# Designing a nanobody against a CdiI immunity protein

The target is a bacterial CdiI immunity protein domain-containing protein, and the sequence here may cover just one domain of it. The site in question combines helical surface with a short strand, and mixes acidic side chains with aromatic rings.

Target sequence: MTLEPKCEELYSFLSSEFADADFEGKSDEEVVRNTVTPNLIEWHRTIIAEGRAALNSSSFPWRTVGDYANRYFETEEDARIWLTQVLNQLELCVDSISRKNPT

Starting nanobody: QVQLVETGGGLVQPGGSLRLSCTASGFSISIFSMNWVRQAPGKGLEWLSGIAGKRGKTYYADSVKGRFTISRDNAKNTLYLQMNSLQPDDTAVYFCAKDPVRISTSSSREFHVSYWGQGTQVTVSS

This is the structural model for those sequences.
């Protein structure tokens, strides 16, 4: 039995926002930029936290990440690079919007 | 273990219709994105249609939009392609695939063999 990281909000985000990207001709940057809005900031922070925890897990679920995002990764390393870049971009967008829309 | 089995192909006259089925095992079709592709004799793979993961939004290549309809039955774990107004140039082997197909990229992605079925032949001739 392998311990799996909690990824419910991450998977929801991937399947709702990334799964369509290739069908619609969107880059990963476009997906992230268009997703973050002021009213969803805390949800996006949860997504980032789940993604970072999964990357730090001894059992990173890289194939499942690819399946939810509708993306194929040849190796775990490729999936790690991809997800790290997505989370970094998401965090930058969240930080930017949070500074412009303080509560 | 992921397995996909296509059925429903056959011989049909121009203007006719066929409904293809793809029964999946080893994963839930209701969660993951699925695609239909085809390969005509002597030609490469052509992406036809996809249905996005949980959202279930459907997408079509321009060559089949309006004539083909992708759908799924989650209780039967089965993907469908309804093909109407068939013409001779629709003659091909049709495959369902679990792996993503990059519609917008020029060169980067091929189907992973273990995630698509054996195919079903569709022949349209008078």
């Amino acid at each position: 039995m392998t311990l799996e990281p909690k990824c419910e909000e991450l998977y929801s985000f991937l399947s709702s926002e990334f799964a369509d990207a290739d069908f619609e001709g969107k880059s990963d940057e476009e997906v992230v930029r268009n997703t973050v809005t002021p009213n969803l900031i805390e949800w996006h922070r949860t997504i980032i936290a789940e993604g970072r925890a999964a990357l730090n897990s001894s059992s990173f679920p890289w194939r499942t990440v690819g399946d939810y995002a509708n993306r194929y990764f040849e190796t775990e390393e490729d999936a790690r690079i991809w997800l790290t870049q997505v989370l970094n971009q998401l965090e930058l967008c969240v930080d930017s919007i949070s500074r412009k829309n303080p509560t | 273990q992921v397995q996909l089995v296509e059925t429903g192909g056959g011989l049909v006259q121009p203007g006719g219709s066929l409904r293809l089925s793809c029964t999946a095992s080893g994963f839930s079709i209701s969660i993951f994105s699925m695609n239909w592709v085809r390969q005509a004799p002597g030609k490469g793979l052509e992406w036809l249609s996809g249905i996005a993961g949980k959202r279930g939004k459907t997408y079509y290549a321009d060559s089949v939009k309006g004539r083909f309809t992708i759908s799924r039955d989650n209780a039967k774990n089965t993907l469908y392609l309804q093909m109407n107004s068939l013409q001779p140039d629709d003659t091909a082997v049709y495959f369902c695939a679990k792996d993503p197909v990059r519609i917008s990229t020029s060169s980067s992605r091929e189907f992973h063999v273990s995630y698509w079925g054996q195919g079903t032949q569709v022949t349209v001739s008078s």

All the structures and outcomes here come from computer prediction, and none has been measured at the bench. Residues are numbered sequentially along each chain, without an antibody numbering scheme, and CDR1, CDR2 and CDR3 are the nanobody's binding loops. Each variant is built on and compared with the best design so far, called the template. The first template is the starting nanobody, which cannot be placed on the target with confidence.

1. R109P and S114D, both in CDR3, make predicted binding weaker. Together they shift the loop's charge toward negative, and proline restricts its backbone. Neither design has a reliable pose, however, so contacts cannot explain the drop.

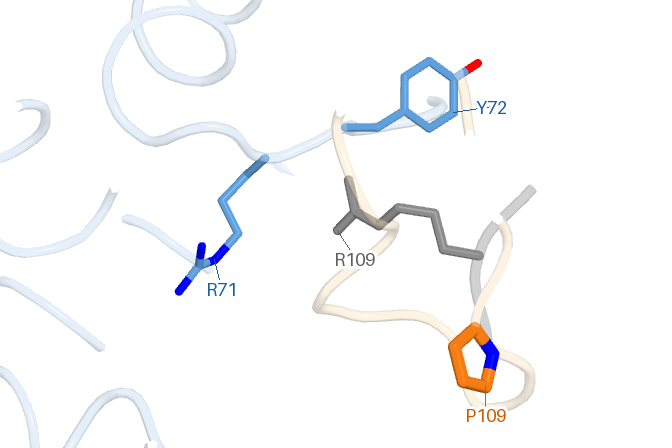
R109P near target R71 and Y72, with the old side chain in gray, the new one in orange and target residues in blue. Dashes in these pictures mark polar contacts in a single prediction; the text counts only contacts that most of the models share.

2. With I31P in CDR1 and V101D in CDR3, the variant scores about level with the template. Two hydrophobic side chains are replaced, but the binder's placement remains uncertain, and neither swap is kept.

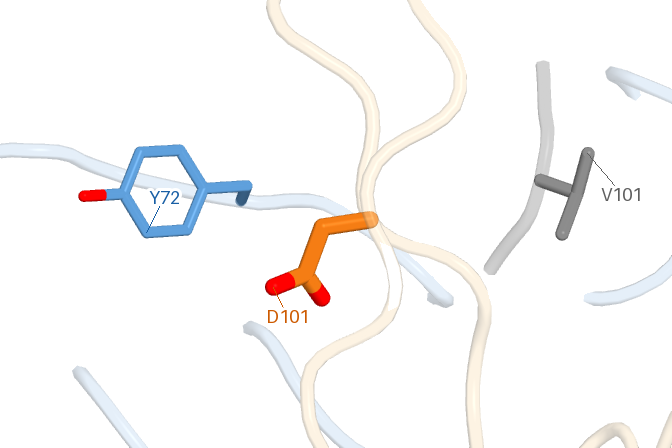
V101D beside target Y72, with the old binder overlaid on the new pose.

3. S33T in CDR1 and T105G in CDR3 raise predicted affinity, and this variant becomes the template. A credible pose now appears, with binder T33 resting against target F23 and N70, while G105 makes no lasting contact. Threonine's extra methyl group may improve the fit, or glycine may let CDR3 bend into place. The pair cannot tell us which matters.

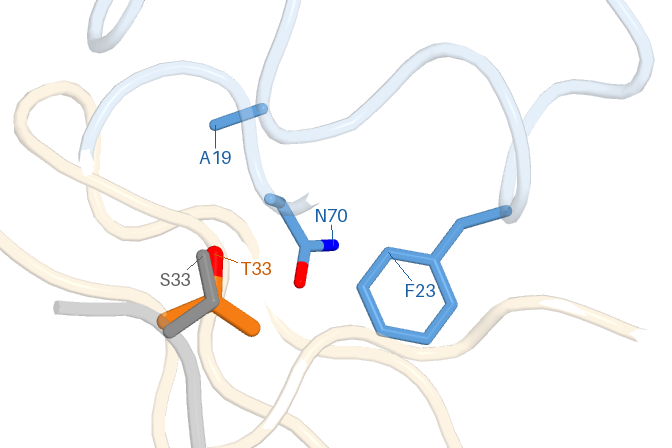
S33T with target A19, F23 and N70.

4. F32P in CDR1 plus Y59N in CDR2 scores far below the template. Binder F32 had lain against target D67 and Y68, while Y59 covered target D20, F23 and E24 and hydrogen-bonded to both acids. With the two rings gone there is no dependable pose, though either swap could be responsible.

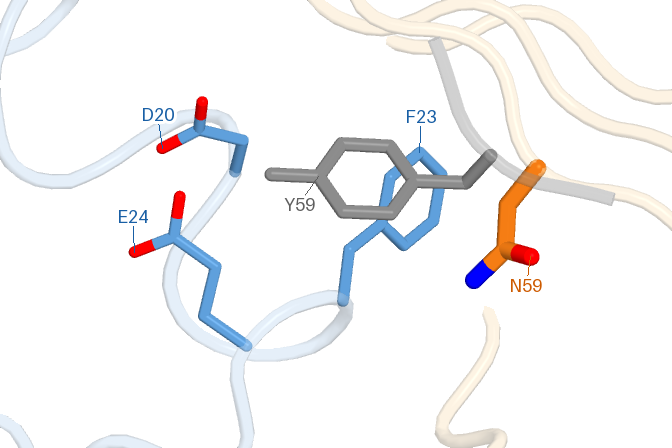
Y59N with target D20, F23 and E24.

5. I29L, in CDR1, leaves predicted binding essentially unchanged. Neither isoleucine nor leucine touches the target consistently, which probably explains why reshaping this side chain matters so little. The template keeps I29.

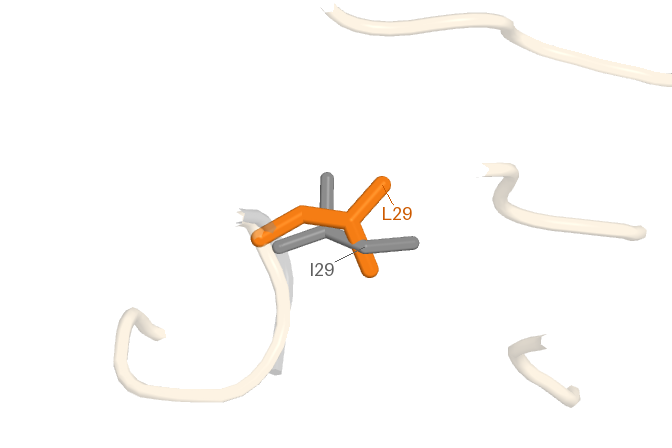
I29L, with no target residue near enough to draw.

6. The CDR2 swap R55N gives a variant predicted to bind more weakly. Binder R55 had formed a salt bridge with target E17 and leaned on S16, hydrogen-bonding to its backbone. With the shorter, neutral asparagine the pose becomes uncertain, suggesting that this particular template relies on those links.

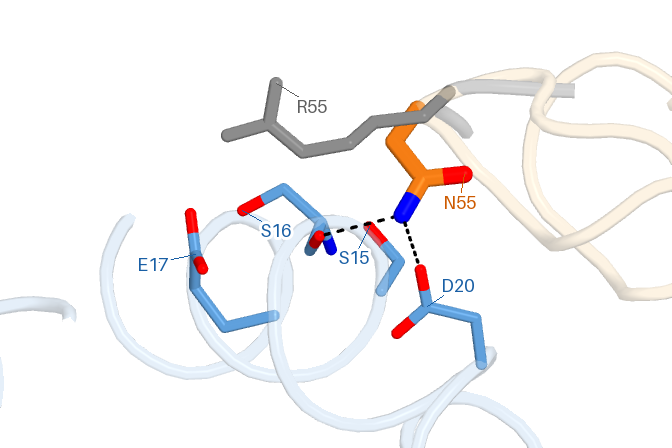
R55N among target S15, S16, E17 and D20.

7. When R55Y in CDR2 is combined with R102G in CDR3, predicted affinity falls sharply. Tyrosine cannot reproduce the salt bridge to target E17, and no convincing pose remains. Binder R102 had no steady hold on the target, but glycine there could still loosen the loop.

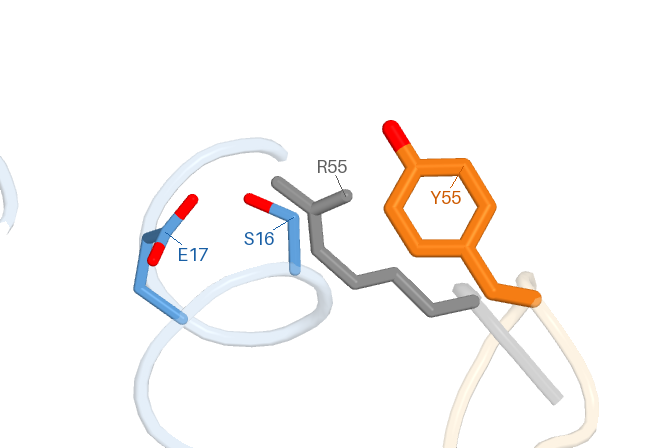
R55Y beside target S16 and E17.

8. I31T, in CDR1, scores about the same as the template and is not carried forward. Isoleucine sat against target Y68, whereas the smaller threonine only grazes Y68 and S15. Binder D99 also comes up against target D67, adding contact but bringing two negative charges close. The isoleucine's contact appears dispensable.

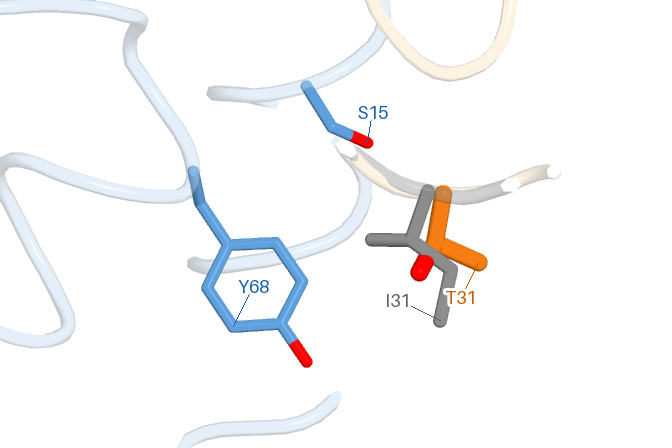
I31T with target S15 and Y68.

9. Predicted affinity holds steady with P100G in CDR3. Proline lay along the target strand at N70, R71 and Y72, which glycine merely brushes. Gains elsewhere may compensate: binder T33 hydrogen-bonds to the target's A19 backbone, and binder K98 and V101 meet target D67 and D22, respectively. The template stays as it is.

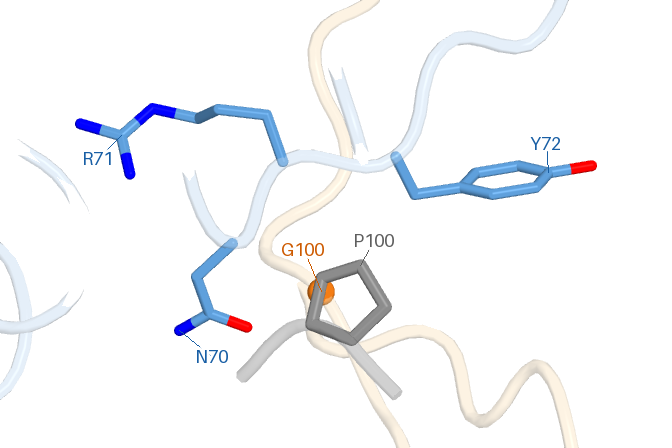
P100G alongside target N70, R71 and Y72.

10. K54A, in CDR2, weakens predicted binding. The lysine hydrogen-bonded to target S12 and rested on S15, with which it also shared a backbone hydrogen bond. Alanine keeps only a faint touch on S15, so the long side chain with its polar tip seems to help hold CDR2 against this helix.

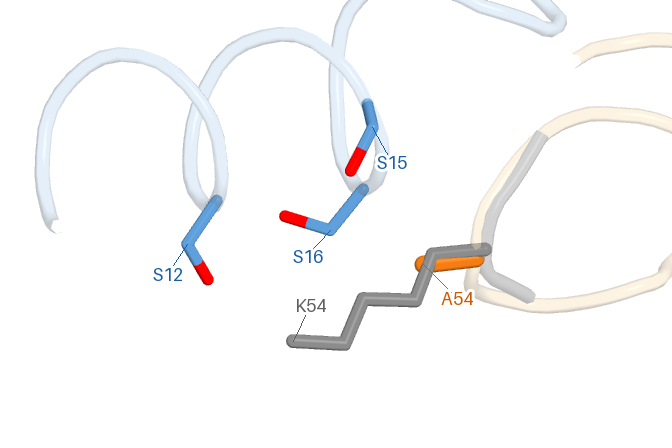
K54A with target S12, S15 and S16.

11. With the adjacent CDR3 swaps D99L and P100D, predicted binding is stronger, and both enter the template. L99 skims target N70 as the aspartate did, and D100 keeps proline's strand contacts despite sitting near the like-charged target D67. Binder K98 trades its salt bridge with D67 for close packing and a hydrogen bond to that residue's backbone, while binder T33 gains one to the target's A19 backbone. The benefit may come from reseating the loops, but neither swap can be credited alone.

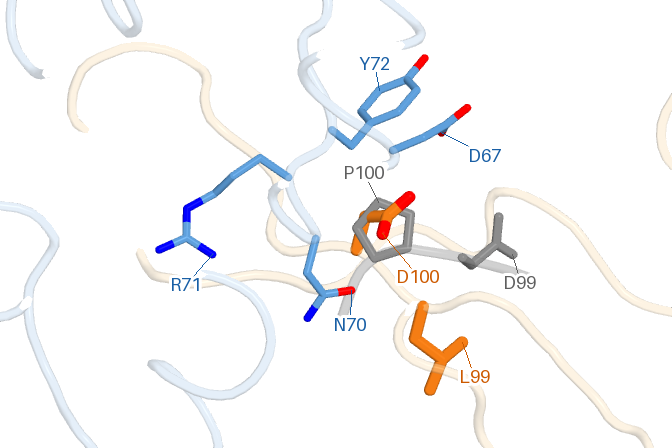
D99L and P100D with target D67, N70, R71 and Y72.

12. T33I in CDR1 and D100I in CDR3 make predicted binding much weaker. Both isoleucines preserve packing, but I33 lacks the hydroxyl available for bonding to the target's A19 backbone. Binder A52 leaves target D20 and F23, and binder K54 loses its backbone bond to S15. Removing the repulsion at position 100 and restoring K98's salt bridge to target D67 are evidently not enough to compensate.

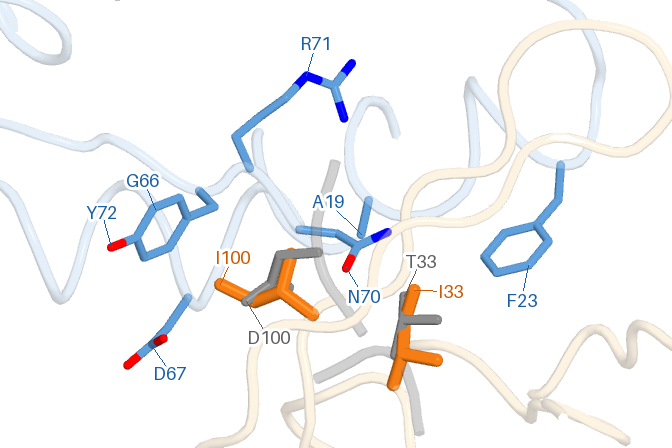
T33I and D100I with target residues including A19, F23, D67 and N70.

13. The variant carrying F32H in CDR1 and D100T in CDR3 scores below the template. Histidine adds a hydrogen bond to the target's D67 backbone but gives up phenylalanine's contact with Y68. T100 stays on the strand without the charge conflict, and binder K98 gains a bond to target N70. The lost aromatic contact is a plausible cost, although the threonine may share the blame.

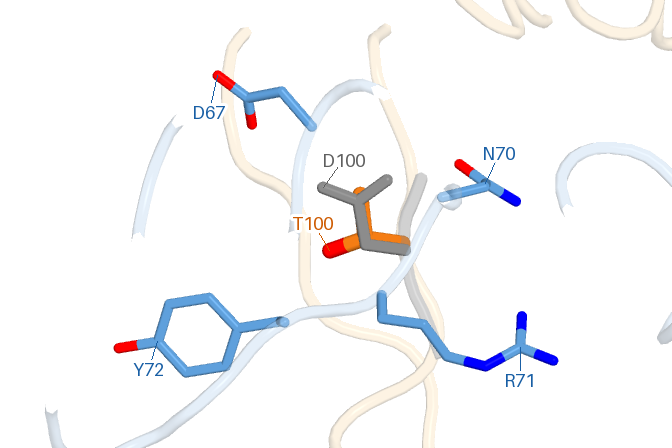
D100T near target D67, N70, R71 and Y72.

14. Predicted affinity falls with Y59G in CDR2 and I103Y in CDR3. Glycine abandons all of Y59's contacts with target D20, F23 and E24, and binder W47 also comes away from F23. Y103 keeps the backbone bond to target Y72 and the contact with F73, exchanging R71 for D78 and W82. Losing Y59 looks the likelier cause, but the swaps are not tested apart.

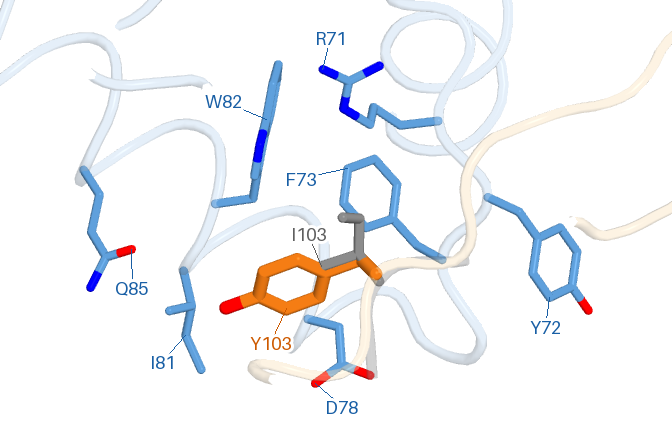
I103Y with target residues including Y72, F73, D78 and W82.

15. After D100E in CDR3, the nanobody is predicted to bind more weakly. Glutamate touches the same strand residues and remains near target D67, and binder L99 even gains a backbone hydrogen bond to N70. These contacts do not explain the decline, but negative charge alone is clearly not enough here.

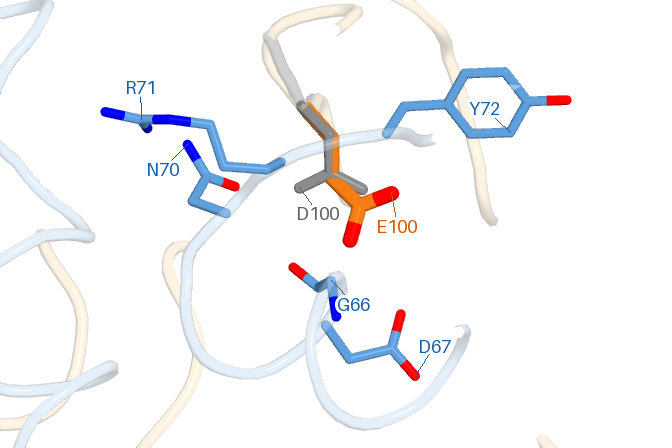
D100E with target G66, D67, N70, R71 and Y72.

16. N35L in CDR1 together with G53M in CDR2 scores far below the template. Binder N35 only brushed target F23, and G53 lay lightly against target S15 and A19. The variant can no longer be placed reliably, perhaps because the new hydrophobic side chains crowd the interface or distort the loops.

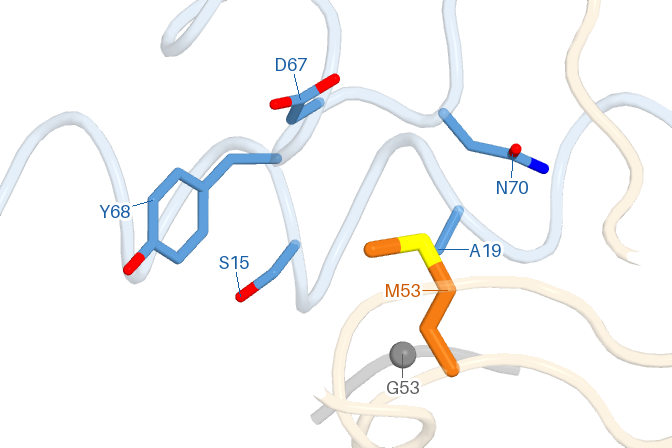
G53M amid target S15, A19, D67, Y68 and N70.

17. R55N, in CDR2, is tried on the current template, and predicted affinity rises, so the swap is kept. N55 gives up arginine's links to target S16 and E17 and hydrogen-bonds to D20, which also gains a salt bridge from binder K57. Binder T33 now hydrogen-bonds to target N70, A52 trades target F23 for A19, and K54 loses its backbone bond to target S15. The same swap hurt in variant 6, and the two templates differ only by D99L and P100D. Those CDR3 changes may steady the complex enough for CDR2 to regroup around D20.

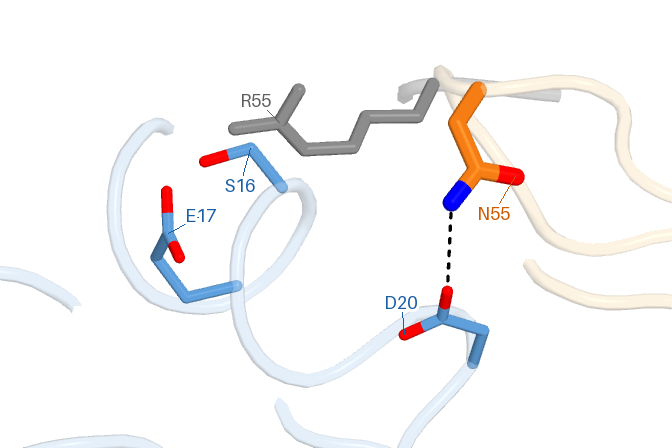
R55N with target S16, E17 and D20.

18. G53S and K57D, both in CDR2, make predicted binding far weaker. Reversing the charge at 57 removes the salt bridge to target D20, and binder N55 loses its bond to that acid too. S53 makes new hydrogen bonds with target S15 and D20, and others form elsewhere, without rescuing the variant. The charge reversal is a natural suspect, but replacing glycine may also strain the loop.

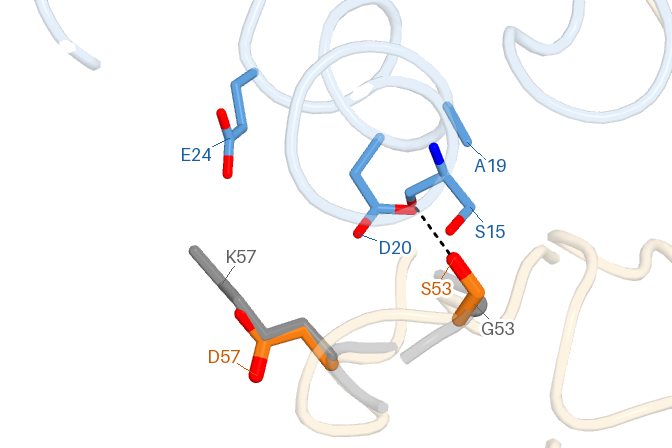
G53S and K57D with target S15, A19, D20 and E24.

The best design overall is variant 17, which carries S33T, R55N, D99L, P100D and T105G. It scores far above the starting nanobody and has a confidently predicted interface.

Final nanobody: QVQLVETGGGLVQPGGSLRLSCTASGFSISIFTMNWVRQAPGKGLEWLSGIAGKNGKTYYADSVKGRFTISRDNAKNTLYLQMNSLQPDDTAVYFCAKLDVRISGSSSREFHVSYWGQGTQVTVSS

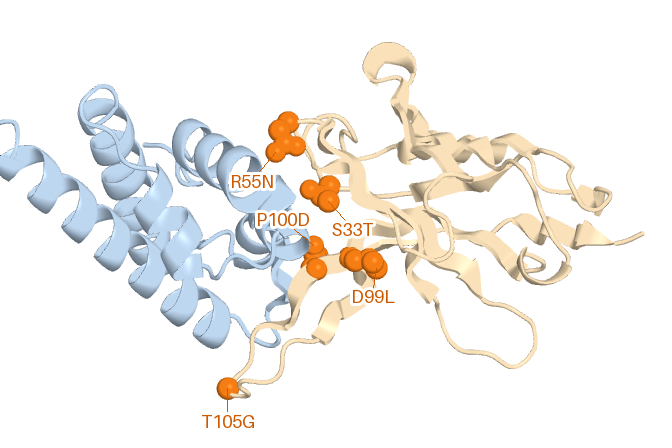
The whole final complex, with the target in pale blue, the binder in pale orange and side chains that differ from the start as orange spheres.

On the target's helices, the predictions favor aromatic packing surrounded by hydrogen-bond donors and positive charges. Binder Y59, W47 and the small, polar T33 gather around target F23, while binder F32, K98 and Y115 engage target D67, with F32 also covering Y68. Target D20 takes a hydrogen bond from binder N55 and a salt bridge from K57. Binder R109 pairs with target D22, and the long K54 reaches target S12.

Along the strand, they favor a CDR3 whose hydrophobic V101 and I103 make backbone hydrogen bonds to target Y72, with binder R102 pairing with target E74. At binder position 100, aspartate is preferred to glutamate. Many of these roles rest on the modelled structure and have not been isolated by single swaps.

The predictions argue against trimming K54 and, less certainly because the swaps come in pairs, against removing the rings at 32 and 59, making 33 hydrophobic, enlarging G53 or putting an acid at 57. They also warn against judging a side chain without its background: asparagine at 55 is favored only once L99 and D100 are in place.